# Antibody recognition of a Micromonosporaceae thioredoxin

The target was a thiol-disulfide isomerase/thioredoxin from Micromonosporaceae.

Target sequence: MADSVVGEGLDRALLERLGVEPGRVTLLQFSTAFCAPCRAVRRISAEVAALLPEVRHVEVDAESHLDEVRALEIGRTPTLLILDAGGRVTRRATGVPTKPQLIAALAGLLAA

Starting antibody Fv, numbered sequentially along each chain: VH: QVQLVQSGAEVKKPGESVKVSCKASGYTFRAYLDHWVRQAPGQGLEWMGWIVHFLRLIQYNEKFKGRVTITADKSTSTAYMELSSLRSEDTAVYYCARTTIDGTYWGQGTTVTVSS VL: DIQMTQSPSSLSASVGDRVTITCKASQNIHYNLAWYQQKPGKAPKLLISSGNSLQSGVPSRFSGSGSGTDFTLTISSLQPEDFATYFCQQQEPRSSTFGQGTKVEIK

Structure prediction before any mutation:
């Protein structure tokens, strides 16, 4: 977990609109249509979630959720937010992480 | 800044074992994954395995099948790779590497020479 | 095991040249490919992850492309510090393999 982590409590209603369930670590992905990097993040996130049953991947169409995009300050896609079990954003990433990078980031949350 | 410092060079005979240490200096979080990679003289890189110790998640290269063991000692921030039943073709530089969300940090390498 | 084959095994180039290195996987690895740079006597350095994601601190002249089985590393304008050996690595969940490397030498 890099020095950029700041815990952010998100509005529960916002999380519910995005399909985020409390109690699990969530990989929250914002995507648009016709986005090859978004497809890569989806695949990597799904593979990691399959390896780590405590982790859920939730993908959000940014164009259908503009209010949430603005509230979360999502400036580009793909954007991946890593949420702890309490719904706090622990990390933001743009671009496509490697599987080892993503597993490493999640390990700190799952070991807590 | 995390630095990875590996144990010194080793000379071994066939059939022996070697245990290479890799110590992280500075503060390290549990948000990392350790790799071991080797490179025979004049050759490319060969992945040996990786571990996320806190999650008991370990993957080994099938090529080494039972000869490699990767462990860690959290109290000393030290990872270990042990390779048993050494053969002359195991002569290589052995690297540890640590991946975080921000990137991968490498140790300086440990030369292991296996000769009769 | 997924085999990774790099081409060429070596090349000679001048400062300012555009350099292209390819890597082929023996089966579909989607985007699970990394590119590394290694200088003599030094550990490898990660340049590109997930096929095309440039690592922090890596100059923008480096780029990656491709998916599935065919991948390319491009250096748009070769600099003196870029003379090195380059490796690709596939990162499927249960195993990993490296290509045999491509040595980029000064012409």

All structures and binding outcomes described here were computed from modelled complexes, and none was measured.

1. Heavy-chain L33M, in CDR-H1, left the modelled interaction about as strong as before. Methionine lay against target P100 and I103 just as leucine had, suggesting that either flexible hydrophobic side chain suited this helical surface. A few contacts appeared elsewhere, including a salt bridge from light-chain E92 to target R43, without a net benefit. The starting design remained the template for further substitutions.

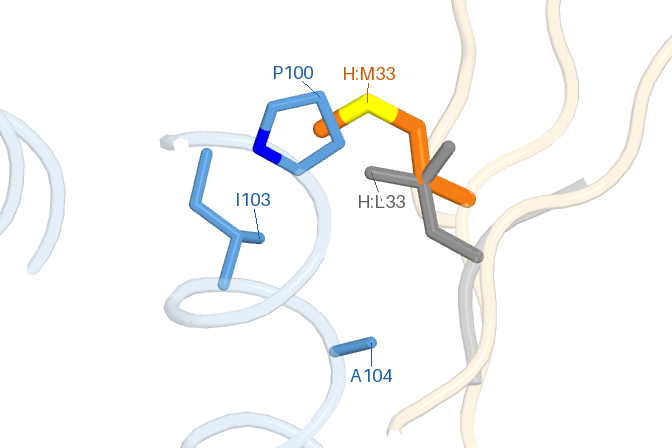
Heavy-chain L33M beside target P100, I103 and A104, with the old side chain gray, the new one orange and target residues blue. Dashes in these pictures mark polar contacts in a single prediction; the description keeps to bonds found in a majority of the models.

2. Heavy-chain L57F, in CDR-H2, came out behind in the prediction and was dropped. Leucine had only grazed target L52 and I103. The variant could not be placed reliably on the target, so its contacts were unknown, although a rigid ring may have been harder to accommodate there.

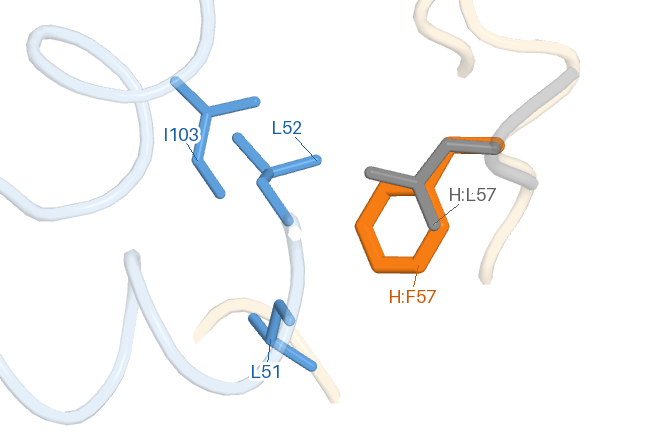
Heavy-chain L57F near target L51, L52 and I103.

3. With heavy-chain D102T, in CDR-H3, the modelled interaction got weaker. Aspartate had formed a salt bridge with R91 on a target strand, which a neutral threonine could not reproduce. No dependable pose emerged, but the lost charge pairing was a likely cause. The template kept D102.

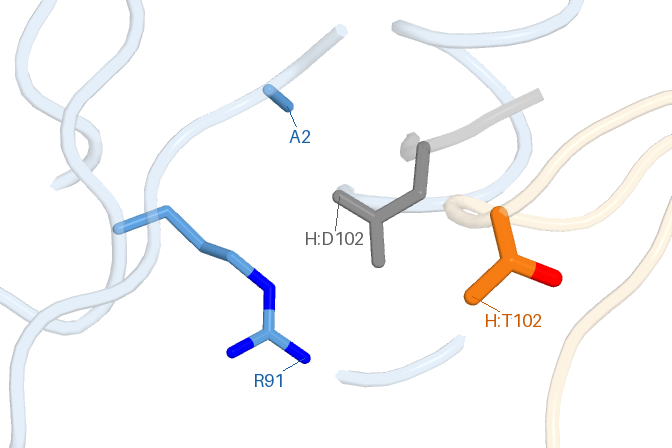
Heavy-chain D102T with target A2 and R91.

4. Heavy-chain A31F and light-chain Y31I together were expected to hurt binding and were discarded. The alanine had sat at the edge of contact with target A104, A105 and G108, and the tyrosine had rested on target A40. Phenylalanine might have crowded the helix, but the uncertain complex allowed neither substitution to be singled out.

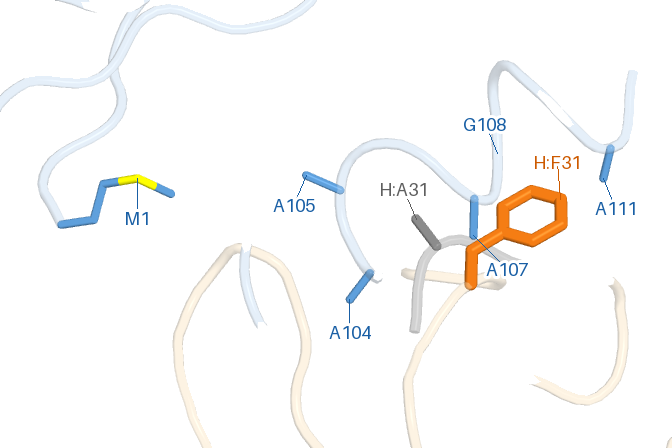
Heavy-chain A31F facing target A104, A105, A107 and G108.

5. Heavy-chain L33Q with light-chain H30S and Y31F weakened the modelled interaction. The design put a polar amide where leucine had covered target P100 and I103, removed the histidine that hydrogen-bonded to target R43, and took the hydroxyl off the ring beside target A40. With no trustworthy pose, the cause remained open. All three were set aside.

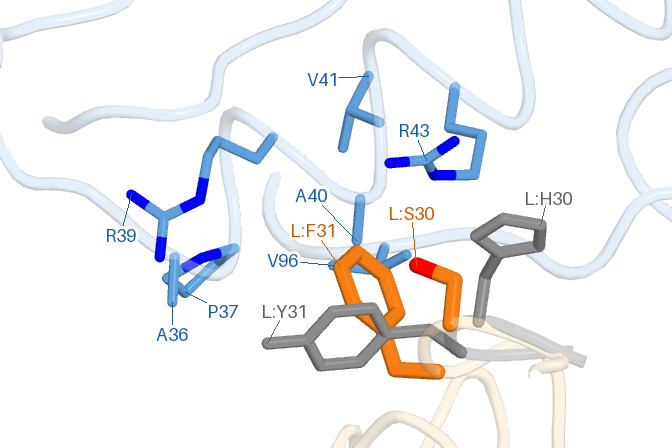
Light-chain Y31F and H30S, laid onto the earlier design's pose, near target P37, A40 and R43.

6. Heavy-chain D102F with light-chain H30R and N52I fell behind the template in the prediction and was not kept. The salt bridge to target R91 was again forfeited, and a positive charge replaced the histidine beside target R43, also positive. Light-chain N52 had made no lasting contact. Either electrostatic change could have contributed, though the complex was too uncertain to show it.

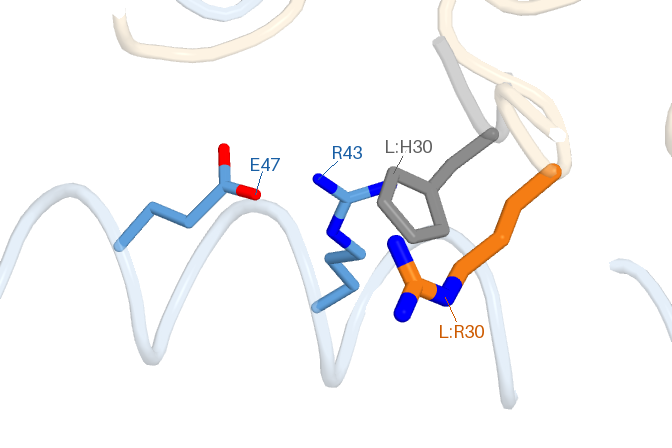
Light-chain H30R with target R43 and E47.

7. Heavy-chain R30N, in CDR-H1, was expected to hurt binding, so the arginine stayed. It had merely brushed target A107, G108 and A111, and the variant had no reliable placement. These faint contacts did not explain the loss.

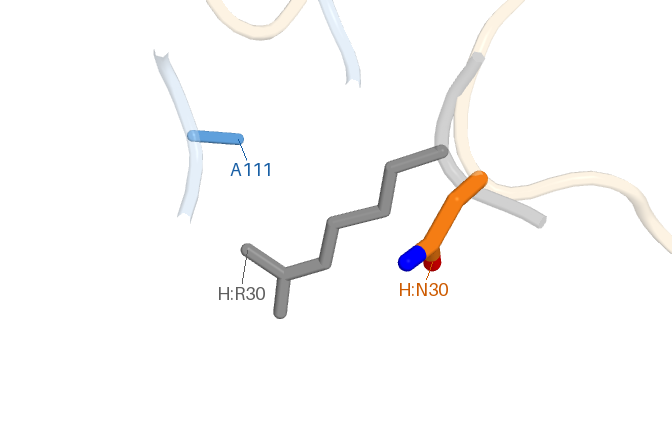
Heavy-chain R30N near target A111.

8. Heavy-chain L55I with light-chain H30Q and S53W came out level in the prediction. Isoleucine kept leucine's contact with target A107 but not with L110. Glutamine lay against target A40 and R43 without histidine's hydrogen bond, and tryptophan reached target M1, whereas serine had skimmed V96. Gains and losses may have cancelled, and the template was unchanged.

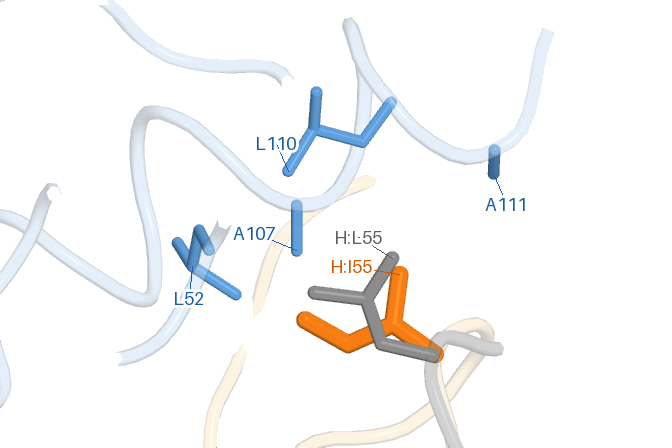
Heavy-chain L55I beside target L52, A107, L110 and A111.

9. Light-chain S53A, in CDR-L2, made no appreciable difference to predicted binding and was not adopted. Serine's marginal contact with target V96 disappeared, and alanine found no steady partner. The hydroxyl therefore seemed to contribute little.

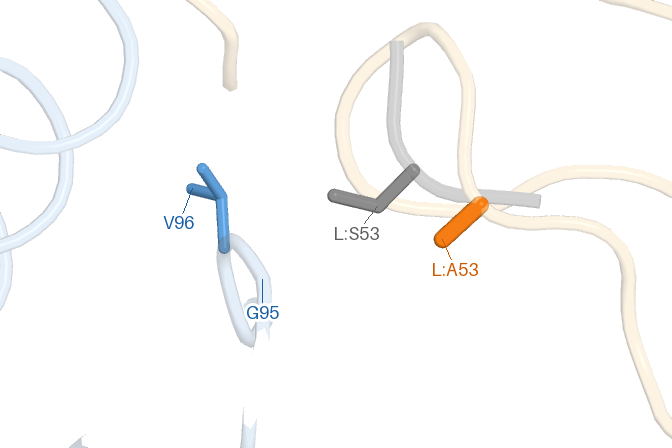
Light-chain S53A near target G95 and V96.

10. The modelled interaction got weaker with heavy-chain F29L, A31W and L55F, and none was retained. F29 had no regular contact with the target, while A31 and L55 faced its final helix, the leucine meeting A107 and L110. Two bulkier aromatic groups might have obstructed that helix, or F29L might have unsettled CDR-H1. No credible pose was available to decide.

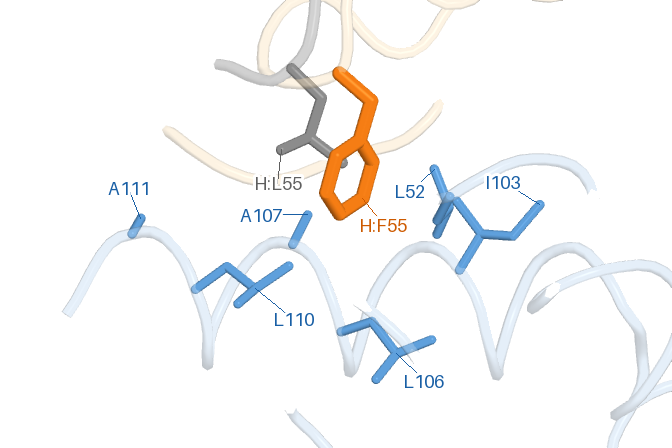
Heavy-chain L55F near target I103, L106, A107 and L110.

11. Heavy-chain Y32K, in CDR-H1, came out behind in the prediction and was abandoned. Tyrosine had made only glancing contact with target A104, and the lysine variant's position on the target was uncertain. The contacts offered no clear explanation.

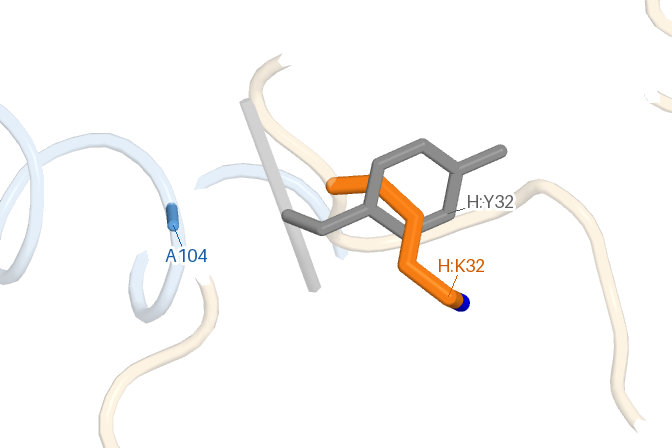
Heavy-chain Y32K beside target A104.

12. With heavy-chain A31S, the modelled interaction got stronger. Where alanine had hardly reached target A104, A105 and G108, serine hydrogen-bonded to the backbone of G108. Small target side chains left the helix backbone accessible here, which probably suited a compact hydroxyl group. This design became the template.

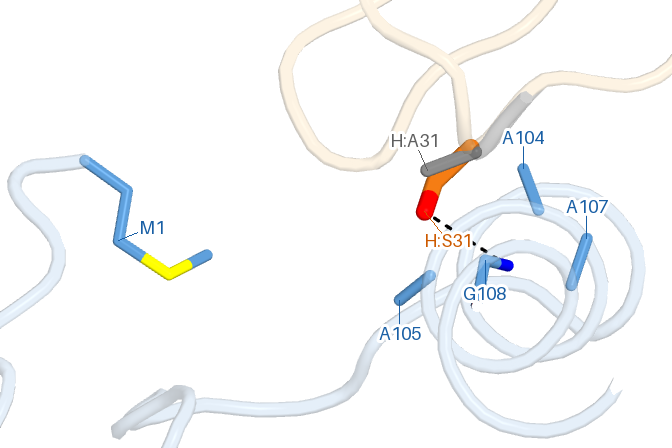
Heavy-chain A31S facing target A104, A105, A107 and G108.

13. Heavy-chain I101F, in CDR-H3, came out far ahead in the prediction. Phenylalanine preserved isoleucine's packing against target R91, Q101 and A105 and its backbone hydrogen bond to Q101, while adding contacts with A2, I82 and A93. The larger ring apparently filled the space between the target's strands and final helix more completely. It was carried into the template.

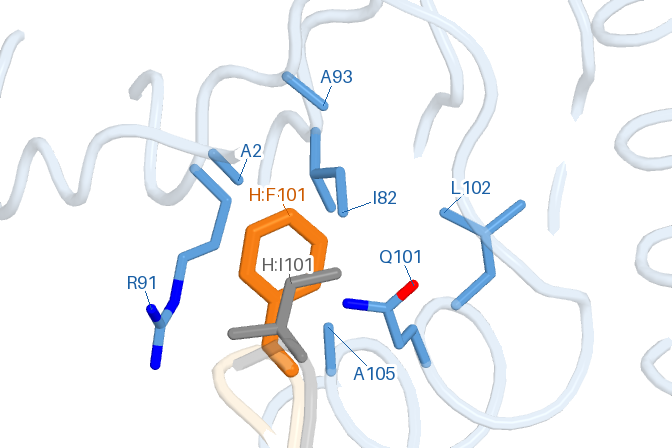
Heavy-chain I101F among target I82, R91, A93, Q101 and A105.

14. Heavy-chain T99V and light-chain Y31E were together expected to help binding, and both joined the template. Valine kept threonine's contacts with target P100 and Q101, offering a similar shape without the hydroxyl. Glutamate still lay against target A40, as tyrosine had, and added a salt bridge to R43. That charge pair was the more visible gain, but neither substitution was tested alone.

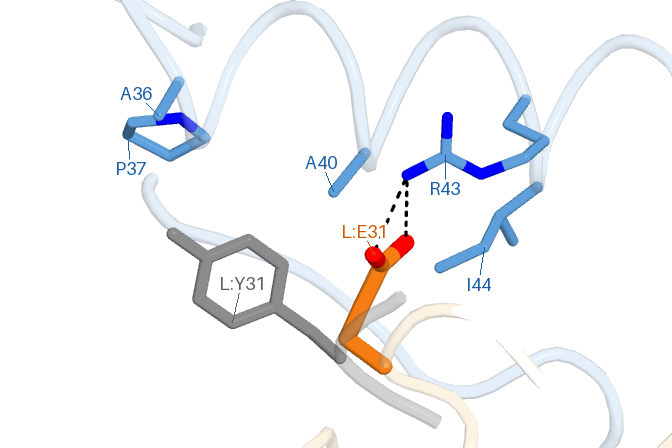
Light-chain Y31E near target A40, R43 and I44.

15. Predicted binding held steady with heavy-chain F54N, in CDR-H2. Asparagine touched target A107 and A111 just as phenylalanine had, implying that these small residues near the helix end did not require an aromatic partner. The template retained F54.

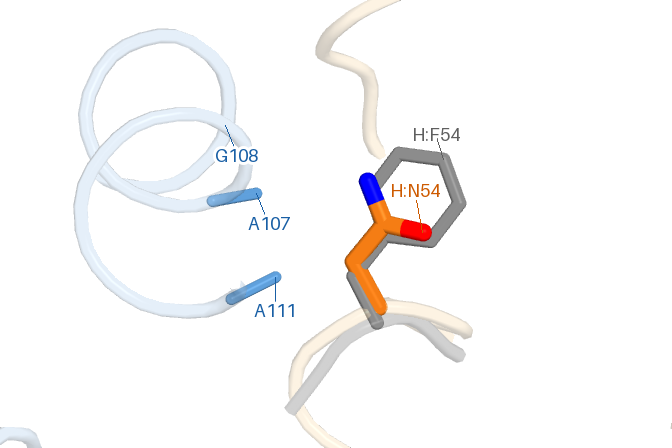
Heavy-chain F54N beside target A107, G108 and A111.

16. Light-chain N32D, N52S and P93I strengthened the modelled interaction, giving a new template. N32 had been only loosely in touch with target I44, E47 and K99, whereas aspartate formed salt bridges with both R43 and K99. In CDR-L3, isoleucine kept proline's contact with K99 and extended to target E47. Position 52 made no stable contact before or after, and light-chain H30 lost its hydrogen bond to R43. Better charge matching and broader packing were both plausible causes, and their shares could not be separated.

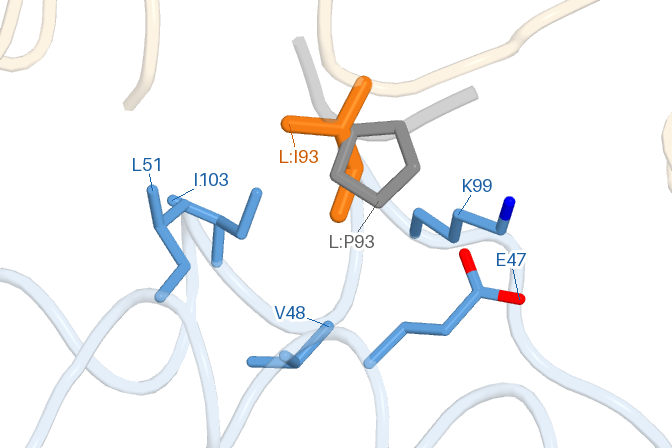
Light-chain P93I near target E47, V48, L51 and K99.

17. Light-chain S50Y, in CDR-L2, was expected to hurt binding and was not carried forward. Serine had touched target V96 and hydrogen-bonded to its backbone. Tyrosine lost that bond while spreading across A40, I44 and V96, and light-chain Q91 and I93 gained contacts with target P100 and L51, respectively. The extra packing apparently did not make up for a small, well-placed hydroxyl beside the target loop.

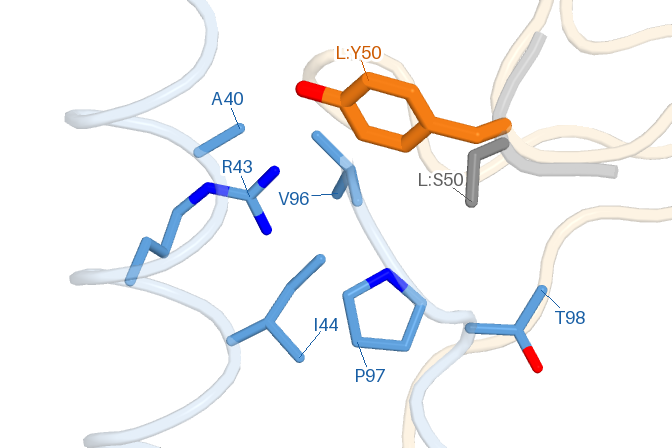
Light-chain S50Y near target A40, I44, V96 and P97.

18. Light-chain H30Y and Q91L finished about even with the template in the prediction. Tyrosine took over histidine's packing against target R43, and leucine settled against T98, which glutamine had scarcely reached. Light-chain I93 gained contact with target L51, but heavy-chain F101 lost its backbone hydrogen bond to Q101. These changes may have offset one another, and the template stood.

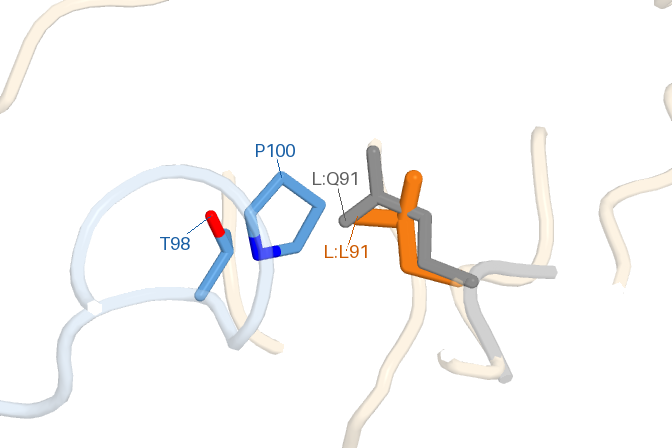
Light-chain Q91L beside target T98 and P100.

The best design overall was design 16, which carried heavy-chain A31S, T99V and I101F and light-chain Y31E, N32D, N52S and P93I. It came out far ahead of the starting antibody in the prediction, with a confidently modelled interface.

Final sequence: VH: QVQLVQSGAEVKKPGESVKVSCKASGYTFRSYLDHWVRQAPGQGLEWMGWIVHFLRLIQYNEKFKGRVTITADKSTSTAYMELSSLRSEDTAVYYCARVTFDGTYWGQGTTVTVSS VL: DIQMTQSPSSLSASVGDRVTITCKASQNIHEDLAWYQQKPGKAPKLLISSGSSLQSGVPSRFSGSGSGTDFTLTISSLQPEDFATYFCQQQEIRSSTFGQGTKVEIK

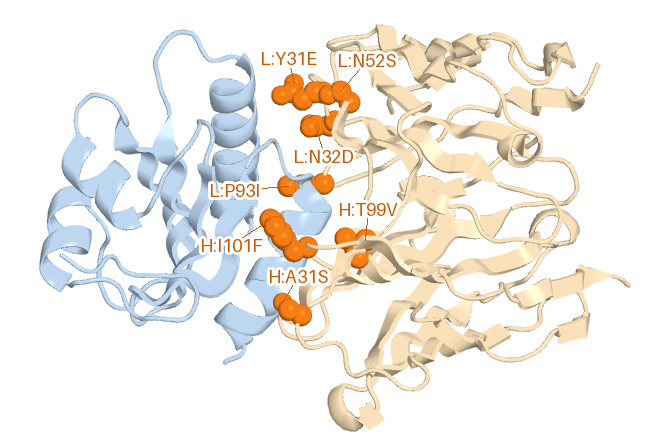
The whole final complex, with the target pale blue, the antibody pale orange and side chains that differ from the start shown as orange spheres.

The predictions favored a hydrophobic grip on the target's final helix and neighboring strands. The clearest gain from one substitution came from an aromatic ring at heavy-chain 101, which in the final complex met target R91, A93, Q101 and A105. Nonpolar heavy-chain residues covered the helix: V99 at target P100 and Q101, L33 at I103 and A104, and V52 and L55 at A107. Heavy-chain W50 rested on target L51 nearby.

The predictions also favored acidic partners for the target's basic residues: heavy-chain D102 for R91, light-chain E31 and D32 for R43, and light-chain D32 and E92 for K99. The evidence for E31 and D32, like that for heavy-chain V99 and light-chain I93, came from combined substitutions. Where the target exposed its backbone, small hydrogen-bonding side chains were preferred, with heavy-chain S31 reaching A104, A105 and G108 and light-chain S50 reaching V96.

The modelled results argued against removing the charge at heavy-chain 102, placing a bulky ring at light-chain 50 or heavy-chain 57, and making heavy-chain R30N or Y32K. Aromatic residues at heavy-chain 31 were also suspect, although tried only in combination. Heavy-chain 54 and light-chain 30 and 53 tolerated some variation without a predicted gain.